The binder covered a patch of strands and adjoining loops on its target, a DUF3768 domain-containing protein from Alphaproteobacteria. Aromatic rings lay among numerous acidic side chains and a lysine on this surface, which also took in the tyrosine that ends the target chain.

Target sequence: MQIQQQETCARVPRAEAIAQLNDALRRGDRSAIGAKGGRYLITQGVEALPGYDAGELAAALASYDGFDPDNDPHGERDFGDFALFGADMFWKIDYYDQTMTYGSDDPADPAKTTRVLTVMLTSEY

Starting binder, a helical minibinder of 81 residues: DEVLDYAVRFSGDEEFARRALARIREELPGLSPDEKLRTAFRILREVAEEVGGAALELFATASAYARAIRFARYVVSYYDR

Predicted starting complex, target first:
Amino acid sequence: MQIQQQETCARVPRAEAIAQLNDALRRGDRSAIGAKGGRYLITQGVEALPGYDAGELAAALASYDGFDPDNDPHGERDFGDFALFGADMFWKIDYYDQTMTYGSDDPADPAKTTRVLTVMLTSEY
Amino acid sequence: DEVLDYAVRFSGDEEFARRALARIREELPGLSPDEKLRTAFRILREVAEEVGGAALELFATASAYARAIRFARYVVSYYDR
Repeated sequence: MQIQQQETCARVPRAEAIAQLNDALRRGDRSAIGAKGGRYLITQGVEALPGYDAGELAAALASYDGFDPDNDPHGERDFGDFALFGADMFWKIDYYDQTMTYGSDDPADPAKTTRVLTVMLTSEY
Repeated sequence: DEVLDYAVRFSGDEEFARRALARIREELPGLSPDEKLRTAFRILREVAEEVGGAALELFATASAYARAIRFARYVVSYYDR
């Protein structure tokens, strides 16, 4: 009897494994990505916006679902943009090595990776 | 070429896509993740100014600008894999 090439039930594609770690950081679950696994950087421009509220920003990040194949072609769920506090802004997750000097050798491995989620105004770029 | 096809679909301009990708690929080695994105985005703007036409639409509105940043992000990620 042949067994069709099936994805093992517990196995996820590498991009989805990375995306799940990115989701955890975006949603505020820093424990899921390890003790050194995540940092948030909010630019001074965002913090200076009239009406800025850290709780509202956290909620917008946690509920973000604007992913599709055209704007998330690698399937890592590592970038998005939205309007909040009357301004256009974006968030991104970068994968650094543990020294914060170079890119991570394996973004799917939280022991080798510090994730940095940055929120900034589109005008700041 | 997967990244070229993506770049042409995203920008609507093959000349832009070819020039931008070539320069991005050449300039990324040795940079940190943040430096890579900033470099890639700068290159997109410079090449769009050189090529003109449809490529300039990537920078015409705040929404297009954000999508151009996203495009730069995914090109960098492609070359990092």

Helix 3 of the binder lay against target Lys92, Asp94, Tyr96 and Tyr125. Helix 5 crossed target Phe79 and Phe90 and reached the loop bearing Asn71, Pro73 and His74, which helix 1 also touched. All structures and binding outcomes described here were computed, and none was measured. Each mutant was made from and compared with the incumbent, the best design up to that point, and mutated positions always belong to the binder.

## Mutant 1: position 37

With isoleucine in place of Leu37, predicted binding was essentially unchanged, and the starting design remained the incumbent. Leucine had rested against target Lys92 and Tyr125, whereas isoleucine only grazed Asp94 and Tyr125. Binder Tyr65 also lost touch with target Tyr125. Leucine's hydrophobic packing therefore seemed to contribute little.

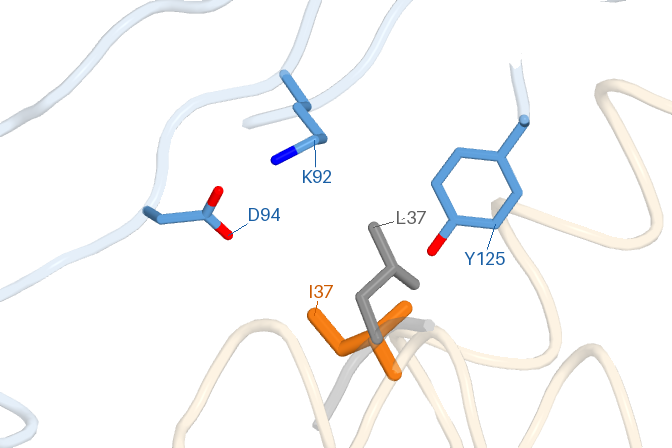
Isoleucine (orange) in place of Leu37 (gray), with target Lys92, Asp94 and Tyr125 in blue. These views use one predicted model apiece and draw its polar contacts as dashes; a bond that most other predictions lack is treated as absent in the text.

## Mutant 2: position 33

Glutamine in place of Pro33 lowered predicted affinity and was not kept. The proline ring, on helix 3, had nestled against target Asp94, Tyr96, Tyr102 and Gly103. The mutant could not be placed reliably on the target, so its contacts are unknown. A flexible amide may have suited this aromatic patch less well than a compact ring.

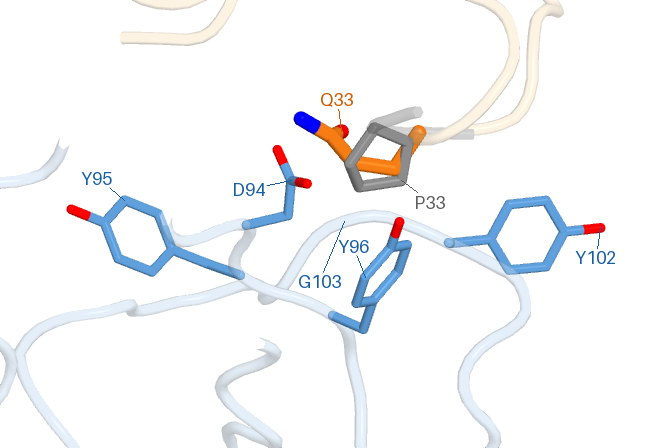
Glutamine in place of Pro33, near target Asp94, Tyr96, Tyr102 and Gly103.

## Mutant 3: position 70

Aspartate in place of Arg70 was predicted to diminish binding sharply. From helix 5, arginine had lain against target Asn71 and Phe79 and hydrogen-bonded to the Asn71 backbone. No dependable bound arrangement emerged for the mutant. Aspartate probably lacked the reach for those contacts, and it brought negative charge to an already acidic region. Arginine stayed.

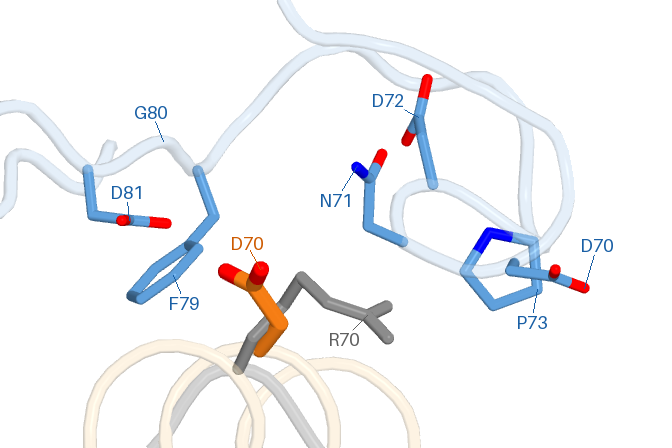
Aspartate in place of Arg70, overlaid on the incumbent's pose beside target Asp70, Asn71, Phe79 and Asp81.

## Mutant 4: position 38

The modelled interaction became weaker with isoleucine in place of Arg38, and the mutation was dropped. Arginine had leaned from helix 3 onto target Tyr125. The mutant's placement was uncertain, but a short, branched side chain may have been a poor substitute for a long cationic one beside an aromatic ring and the acidic end of the target chain.

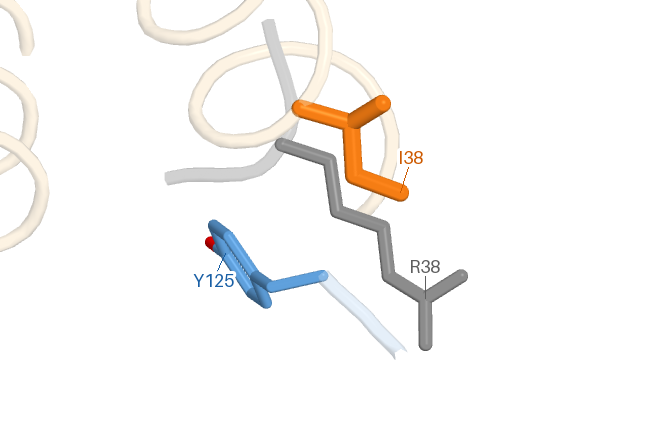
Isoleucine in place of Arg38, with target Tyr125.

## Mutant 5: position 34

Alanine in place of Asp34 reduced predicted binding, so the incumbent stood. This helix 3 aspartate had formed a salt bridge with target Lys92, despite lying near the like charge of target Asp94. Alanine can form neither salt bridges nor side-chain hydrogen bonds, a plausible reason for the loss, although the mutant complex was too uncertain to confirm it.

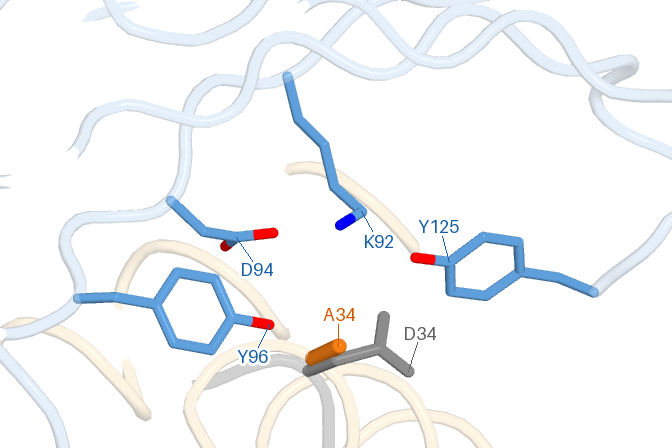
Alanine in place of Asp34, near target Lys92, Asp94 and Tyr96.

## Mutant 6: position 78

Leucine in place of Tyr78 left predicted affinity about the same and was not adopted. Either side chain could rest on target His74 from helix 5, suggesting that this contact did not require an aromatic ring. A backbone hydrogen bond between binder Tyr74 and target His74 disappeared at no evident cost.

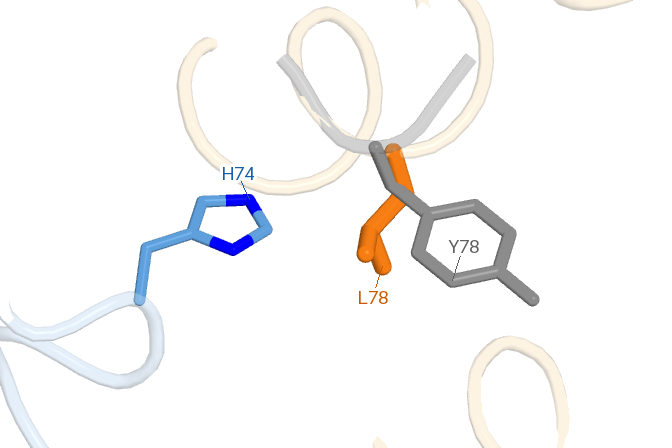
Leucine in place of Tyr78, beside target His74.

## Mutant 7: positions 34, 70 and 78

This mutant combined alanine in place of Asp34, glutamine in place of Arg70 and asparagine in place of Tyr78, and its predicted affinity was far lower. The original residues had engaged target Lys92, the Asn71 and Phe79 pair, and His74, respectively. No trustworthy complex was obtained, and the set was discarded. The alanine had been unfavorable alone, and the larger loss here suggested a further cost from one or both of the other mutations.

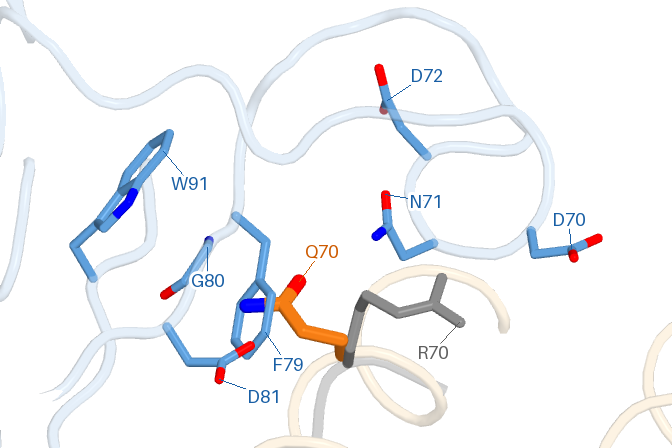
Glutamine in place of Arg70, superimposed on the incumbent's pose near target Asn71, Phe79 and Asp81.

## Mutant 8: position 37

Aspartate in place of Leu37 greatly improved predicted binding, and this mutant became the incumbent. Where leucine had simply touched target Lys92 and Tyr125, aspartate made a salt bridge to the lysine and a hydrogen bond to the tyrosine. Binder Arg73 now pressed against target Lys92 despite their like charges, while binder Tyr65 left target Tyr125.

A carboxylate apparently suited this polar spot better than leucine or isoleucine, even with target Asp94 nearby. It may also have offset the positive charge gathered around the lysine.

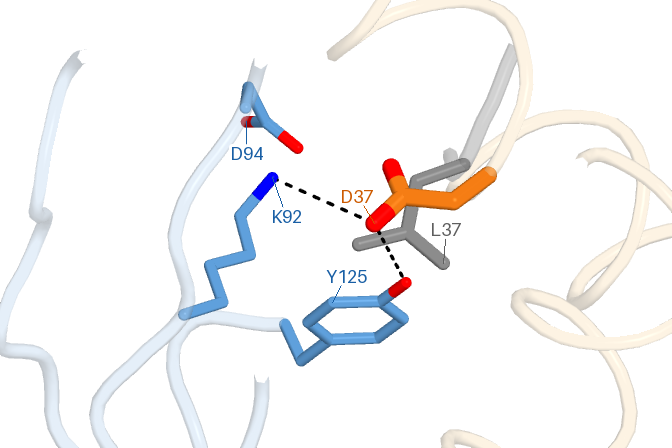
Aspartate in place of Leu37, with target Lys92, Asp94 and Tyr125.

## Mutant 9: positions 5, 27 and 65

Glutamate in place of Asp5, arginine in place of Glu27 and lysine in place of Tyr65 together strengthened the modelled interaction, and all were carried forward. Positions 5 and 27, on helices 1 and 2, had no lasting contact with the target before or after. On helix 5, tyrosine had touched target Thr122, whereas lysine lay along target Phe90 and Tyr125 and hydrogen-bonded to the backbones of Thr122 and Tyr125. Binder Ala66 also met target Phe90.

Lysine offers a hydrocarbon stem for rings and a charged tip for backbone oxygens, which could explain the gain. Its effect was not isolated, however, and the arginine also made the binder more positive toward an acidic surface.

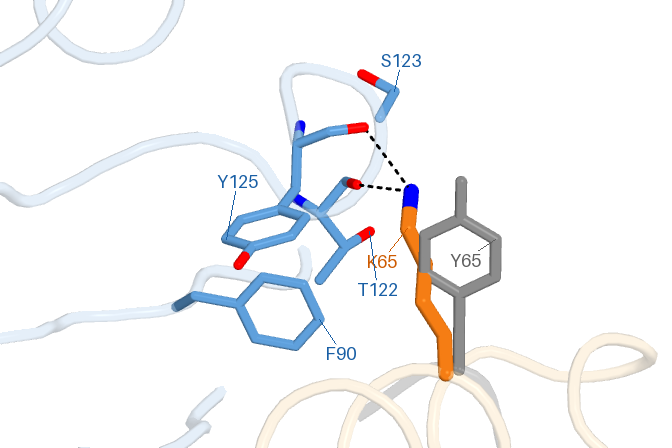
Lysine in place of Tyr65, near target Phe90, Thr122 and Tyr125.

## Mutant 10: positions 37, 38 and 73

With tyrosine in place of Asp37, asparagine in place of Arg38 and tyrosine in place of Arg73, predicted binding fell steeply, and none was retained. Binder Asp37 had bonded to target Lys92 and Tyr125, and binder Arg38 to the backbone of target Glu124. On helix 5, Arg73 had formed salt bridges with target Asp78 and Asp94. The mutant had no well-defined position on the target. Loss of charge pairing was a likely cause, though no single mutation could be blamed.

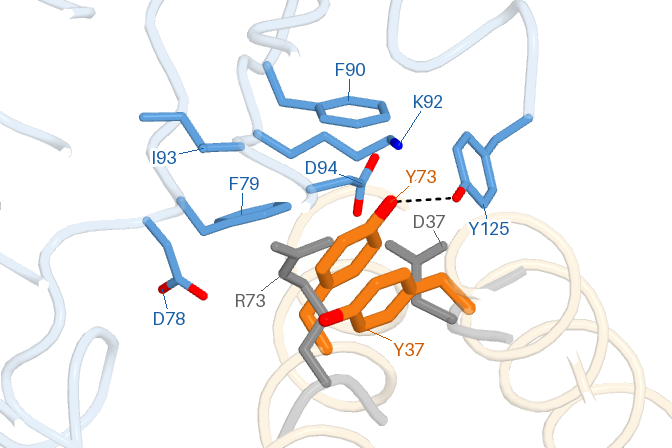
Tyrosines in place of Arg73 and Asp37, among target Asp78, Phe79, Lys92, Asp94 and Tyr125.

## Mutant 11: positions 33, 70 and 74

Valine in place of Pro33, tyrosine in place of Arg70 and tryptophan in place of Tyr74 made the modelled interaction much weaker, leaving the incumbent as it was. Valine kept contact with target Asp94 and Tyr96 but missed Tyr102 and Gly103. Tyrosine still covered target Asn71 and Phe79, but lacked arginine's hydrogen bond and the salt bridge it made to target Asp81 in the incumbent. Tryptophan, on helix 5, preserved the packing against target Pro73 and His74 and hydrogen-bonded to the latter.

Binder Asp37 and Arg38 also lost backbone hydrogen bonds at the target's chain end. Losing the charge at position 70 plausibly mattered, but the mutations were not separated.

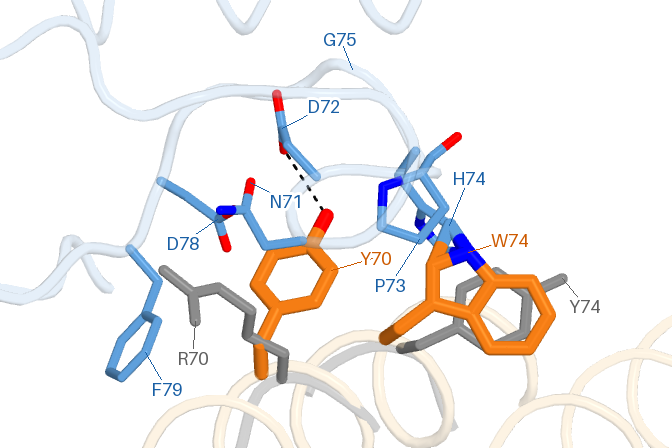
Tyrosine in place of Arg70 and tryptophan in place of Tyr74, with target Asn71, Pro73, His74 and Phe79.

## Mutant 12: position 33

Predicted binding was about unchanged with alanine in place of Pro33, so proline stayed. Alanine made no persistent contact with proline's patch, and binder Asp34 and Asp37 lost their salt bridges to target Lys92. New contacts may have compensated: binder Asp34 hydrogen-bonded to target Tyr96, binder Arg38 bonded to the backbone of target Tyr125, and binder Ala62 touched target Asp88.

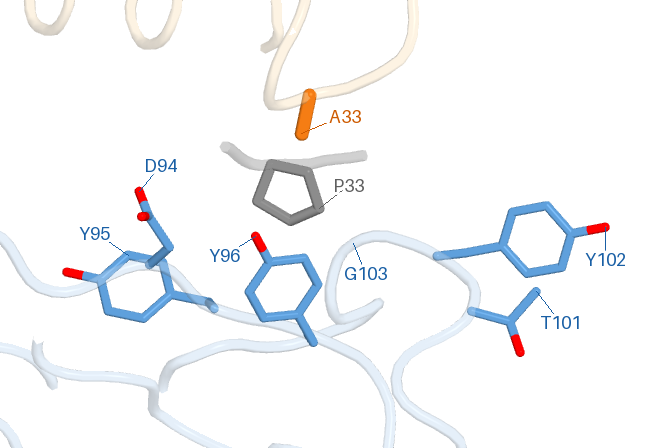
Alanine in place of Pro33, beside target Asp94, Tyr96, Tyr102 and Gly103.

## Mutant 13: positions 62, 65 and 77

Proline in place of Ala62, glutamate in place of Lys65 and glycine in place of Ser77 were together predicted to diminish binding and were set aside. Position 62 lost a glancing contact with target Phe90, and glutamate kept none of lysine's contacts with target Phe90, Thr122 and Tyr125. Glycine only brushed target His74, where serine had packed. A new salt bridge between binder Arg81 and target Glu76 evidently did not make up the difference. The charge reversal may have been responsible, but proline and glycine could also have destabilized helix 5.

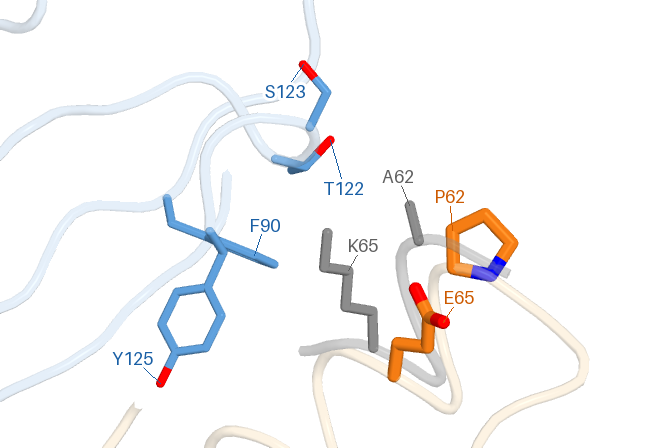
Glutamate in place of Lys65 and proline in place of Ala62, near target Phe90, Thr122 and Tyr125.

## Mutant 14: position 6

Arginine in place of Tyr6 raised predicted affinity and was carried forward. In the incumbent, this helix 1 tyrosine had only rested on target Pro73. Arginine preserved that contact and added a hydrogen bond to the backbone of target Asp70. A long, positive hydrogen-bond donor probably complemented this acidic loop better.

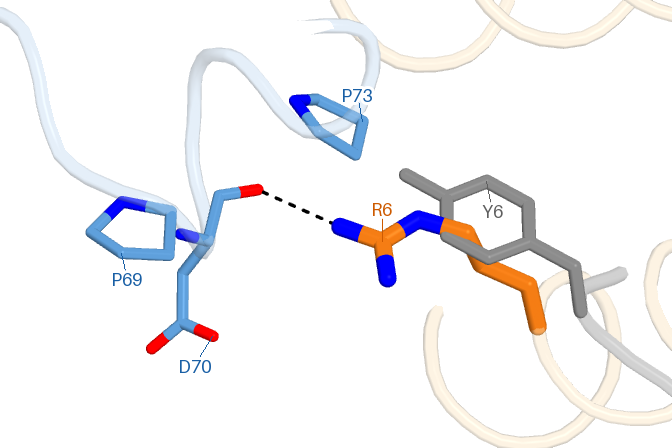
Arginine in place of Tyr6, with target Pro69, Asp70 and Pro73.

## Mutant 15: position 33

Asparagine in place of Pro33 weakened the modelled interaction and was not kept. Proline's packing against target Asp94, Tyr96, Tyr102 and Gly103 gave way to faint contact with Tyr95 and Gly103. Binder Asp34 and Asp37 lost their bridges to target Lys92, and Asp37 also lost its hydrogen bond to target Tyr125. Alanine had shed the same bridges without penalty, so the difference may have lain in that hydrogen bond or in poorer compensation, limited here to binder Lys65 touching target Thr122.

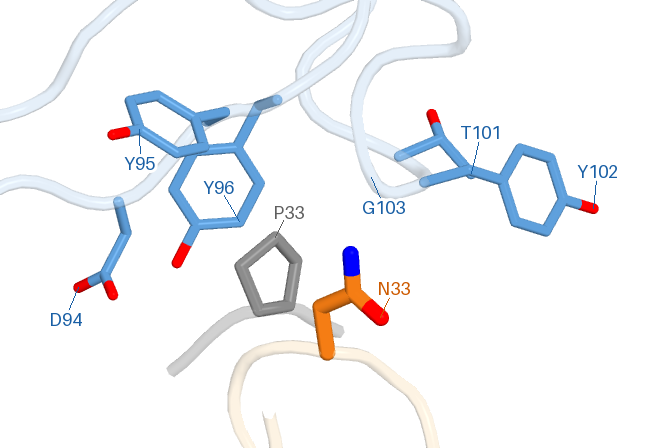
Asparagine in place of Pro33, near target Tyr95, Tyr96, Tyr102 and Gly103.

## Mutant 16: positions 38, 73 and 74

Lysine in place of Arg38, proline in place of Arg73 and phenylalanine in place of Tyr74 greatly reduced predicted binding, and the incumbent was retained. Binder Arg38 had engaged target Glu124 and Tyr125, and binder Tyr74 had covered target Pro73 and His74. Binder Arg73 had bridged target Asp78 and Asp94 and bonded to the Ile93 backbone. The mutant's contacts could not be established. Proline was the likeliest cause, since it removes the charge and tends to break a helix, but it was not tested alone.

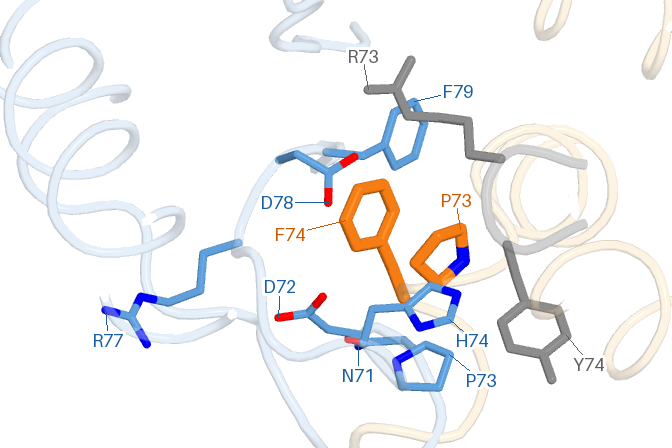
Proline in place of Arg73 and phenylalanine in place of Tyr74, overlaid on the incumbent's pose by target Pro73, His74, Asp78 and Phe79.

## Mutant 17: position 33

Histidine in place of Pro33 was predicted to boost binding, and the mutant became the incumbent. Histidine gave up proline's contact with target Asp94 but still lay against Tyr96, Tyr102 and Gly103, and it added a hydrogen bond to the Tyr95 backbone. Binder Asp34 no longer sat close to target Asp94, and instead touched and hydrogen-bonded to target Tyr96. Binder Lys65 gained contact with target Thr122.

The salt bridges from binder Asp34 and Asp37 to target Lys92 were lost, so they appeared dispensable in this setting. A ring able both to pack and to hydrogen-bond seemed the best fit among the residues tried here.

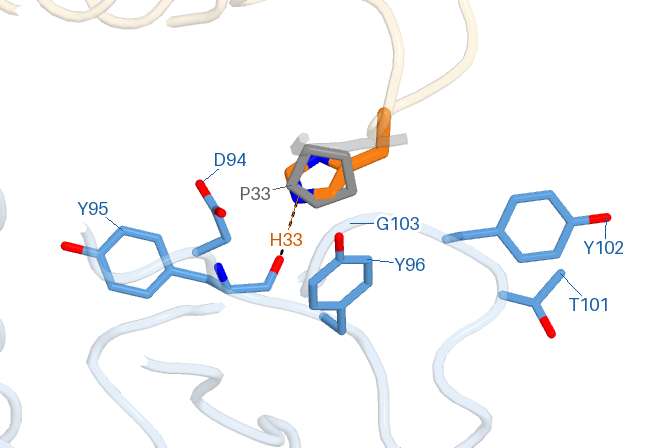
Histidine in place of Pro33, with target Tyr95, Tyr96, Tyr102 and Gly103.

## What the predictions favored

Mutant 17 was the best design overall, with far higher predicted affinity than the start. It carried Glu5, Arg6, Arg27, His33, Asp37 and Lys65.

Final sequence: DEVLERAVRFSGDEEFARRALARIRERLPGLSHDEKDRTAFRILREVAEEVGGAALELFATASAKARAIRFARYVVSYYDR

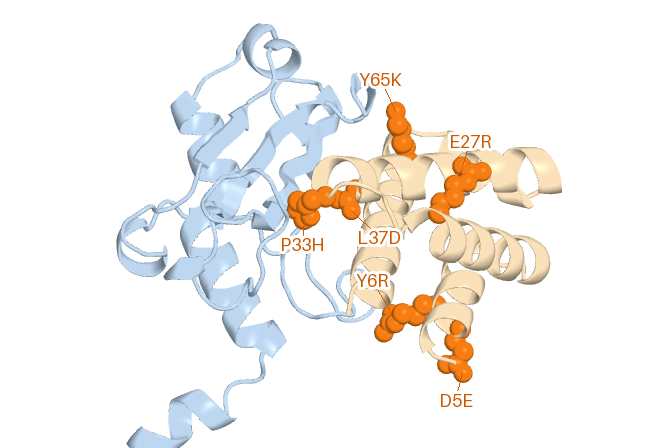
The whole final complex, with the target in pale blue, the binder in pale orange and the side chains that differ from the start as orange spheres.

On helix 5, the predictions favored long, positive side chains. Binder Arg70 paired with target Asp81, binder Arg73 paired with target Asp78 and Asp94, and both lay against target Phe79. Binder Lys65, supported only by combined mutations, reached the target's chain end. Binder Tyr74 covered target Pro73 and His74, position 78 accepted tyrosine or leucine, and arginine was preferred at position 6 on helix 1. Binder Phe41 and Ile69 supplied hydrophobic contact with the target's rings but were never varied.

On helix 3, the predictions favored histidine at 33, aspartate at 34 and 37, and arginine at 38 against target Tyr125. Aspartate at 37 gave the largest predicted gain, although its bonds did not persist in the final complex, so contacts alone did not fully explain its value.

The choices to avoid were amide side chains at 33, alanine at 34, hydrophobic residues at 37, isoleucine at 38 and negative charge at 70. Combinations that removed Arg70 or Arg73, or that put proline into helix 5, were also consistently predicted to bind more weakly.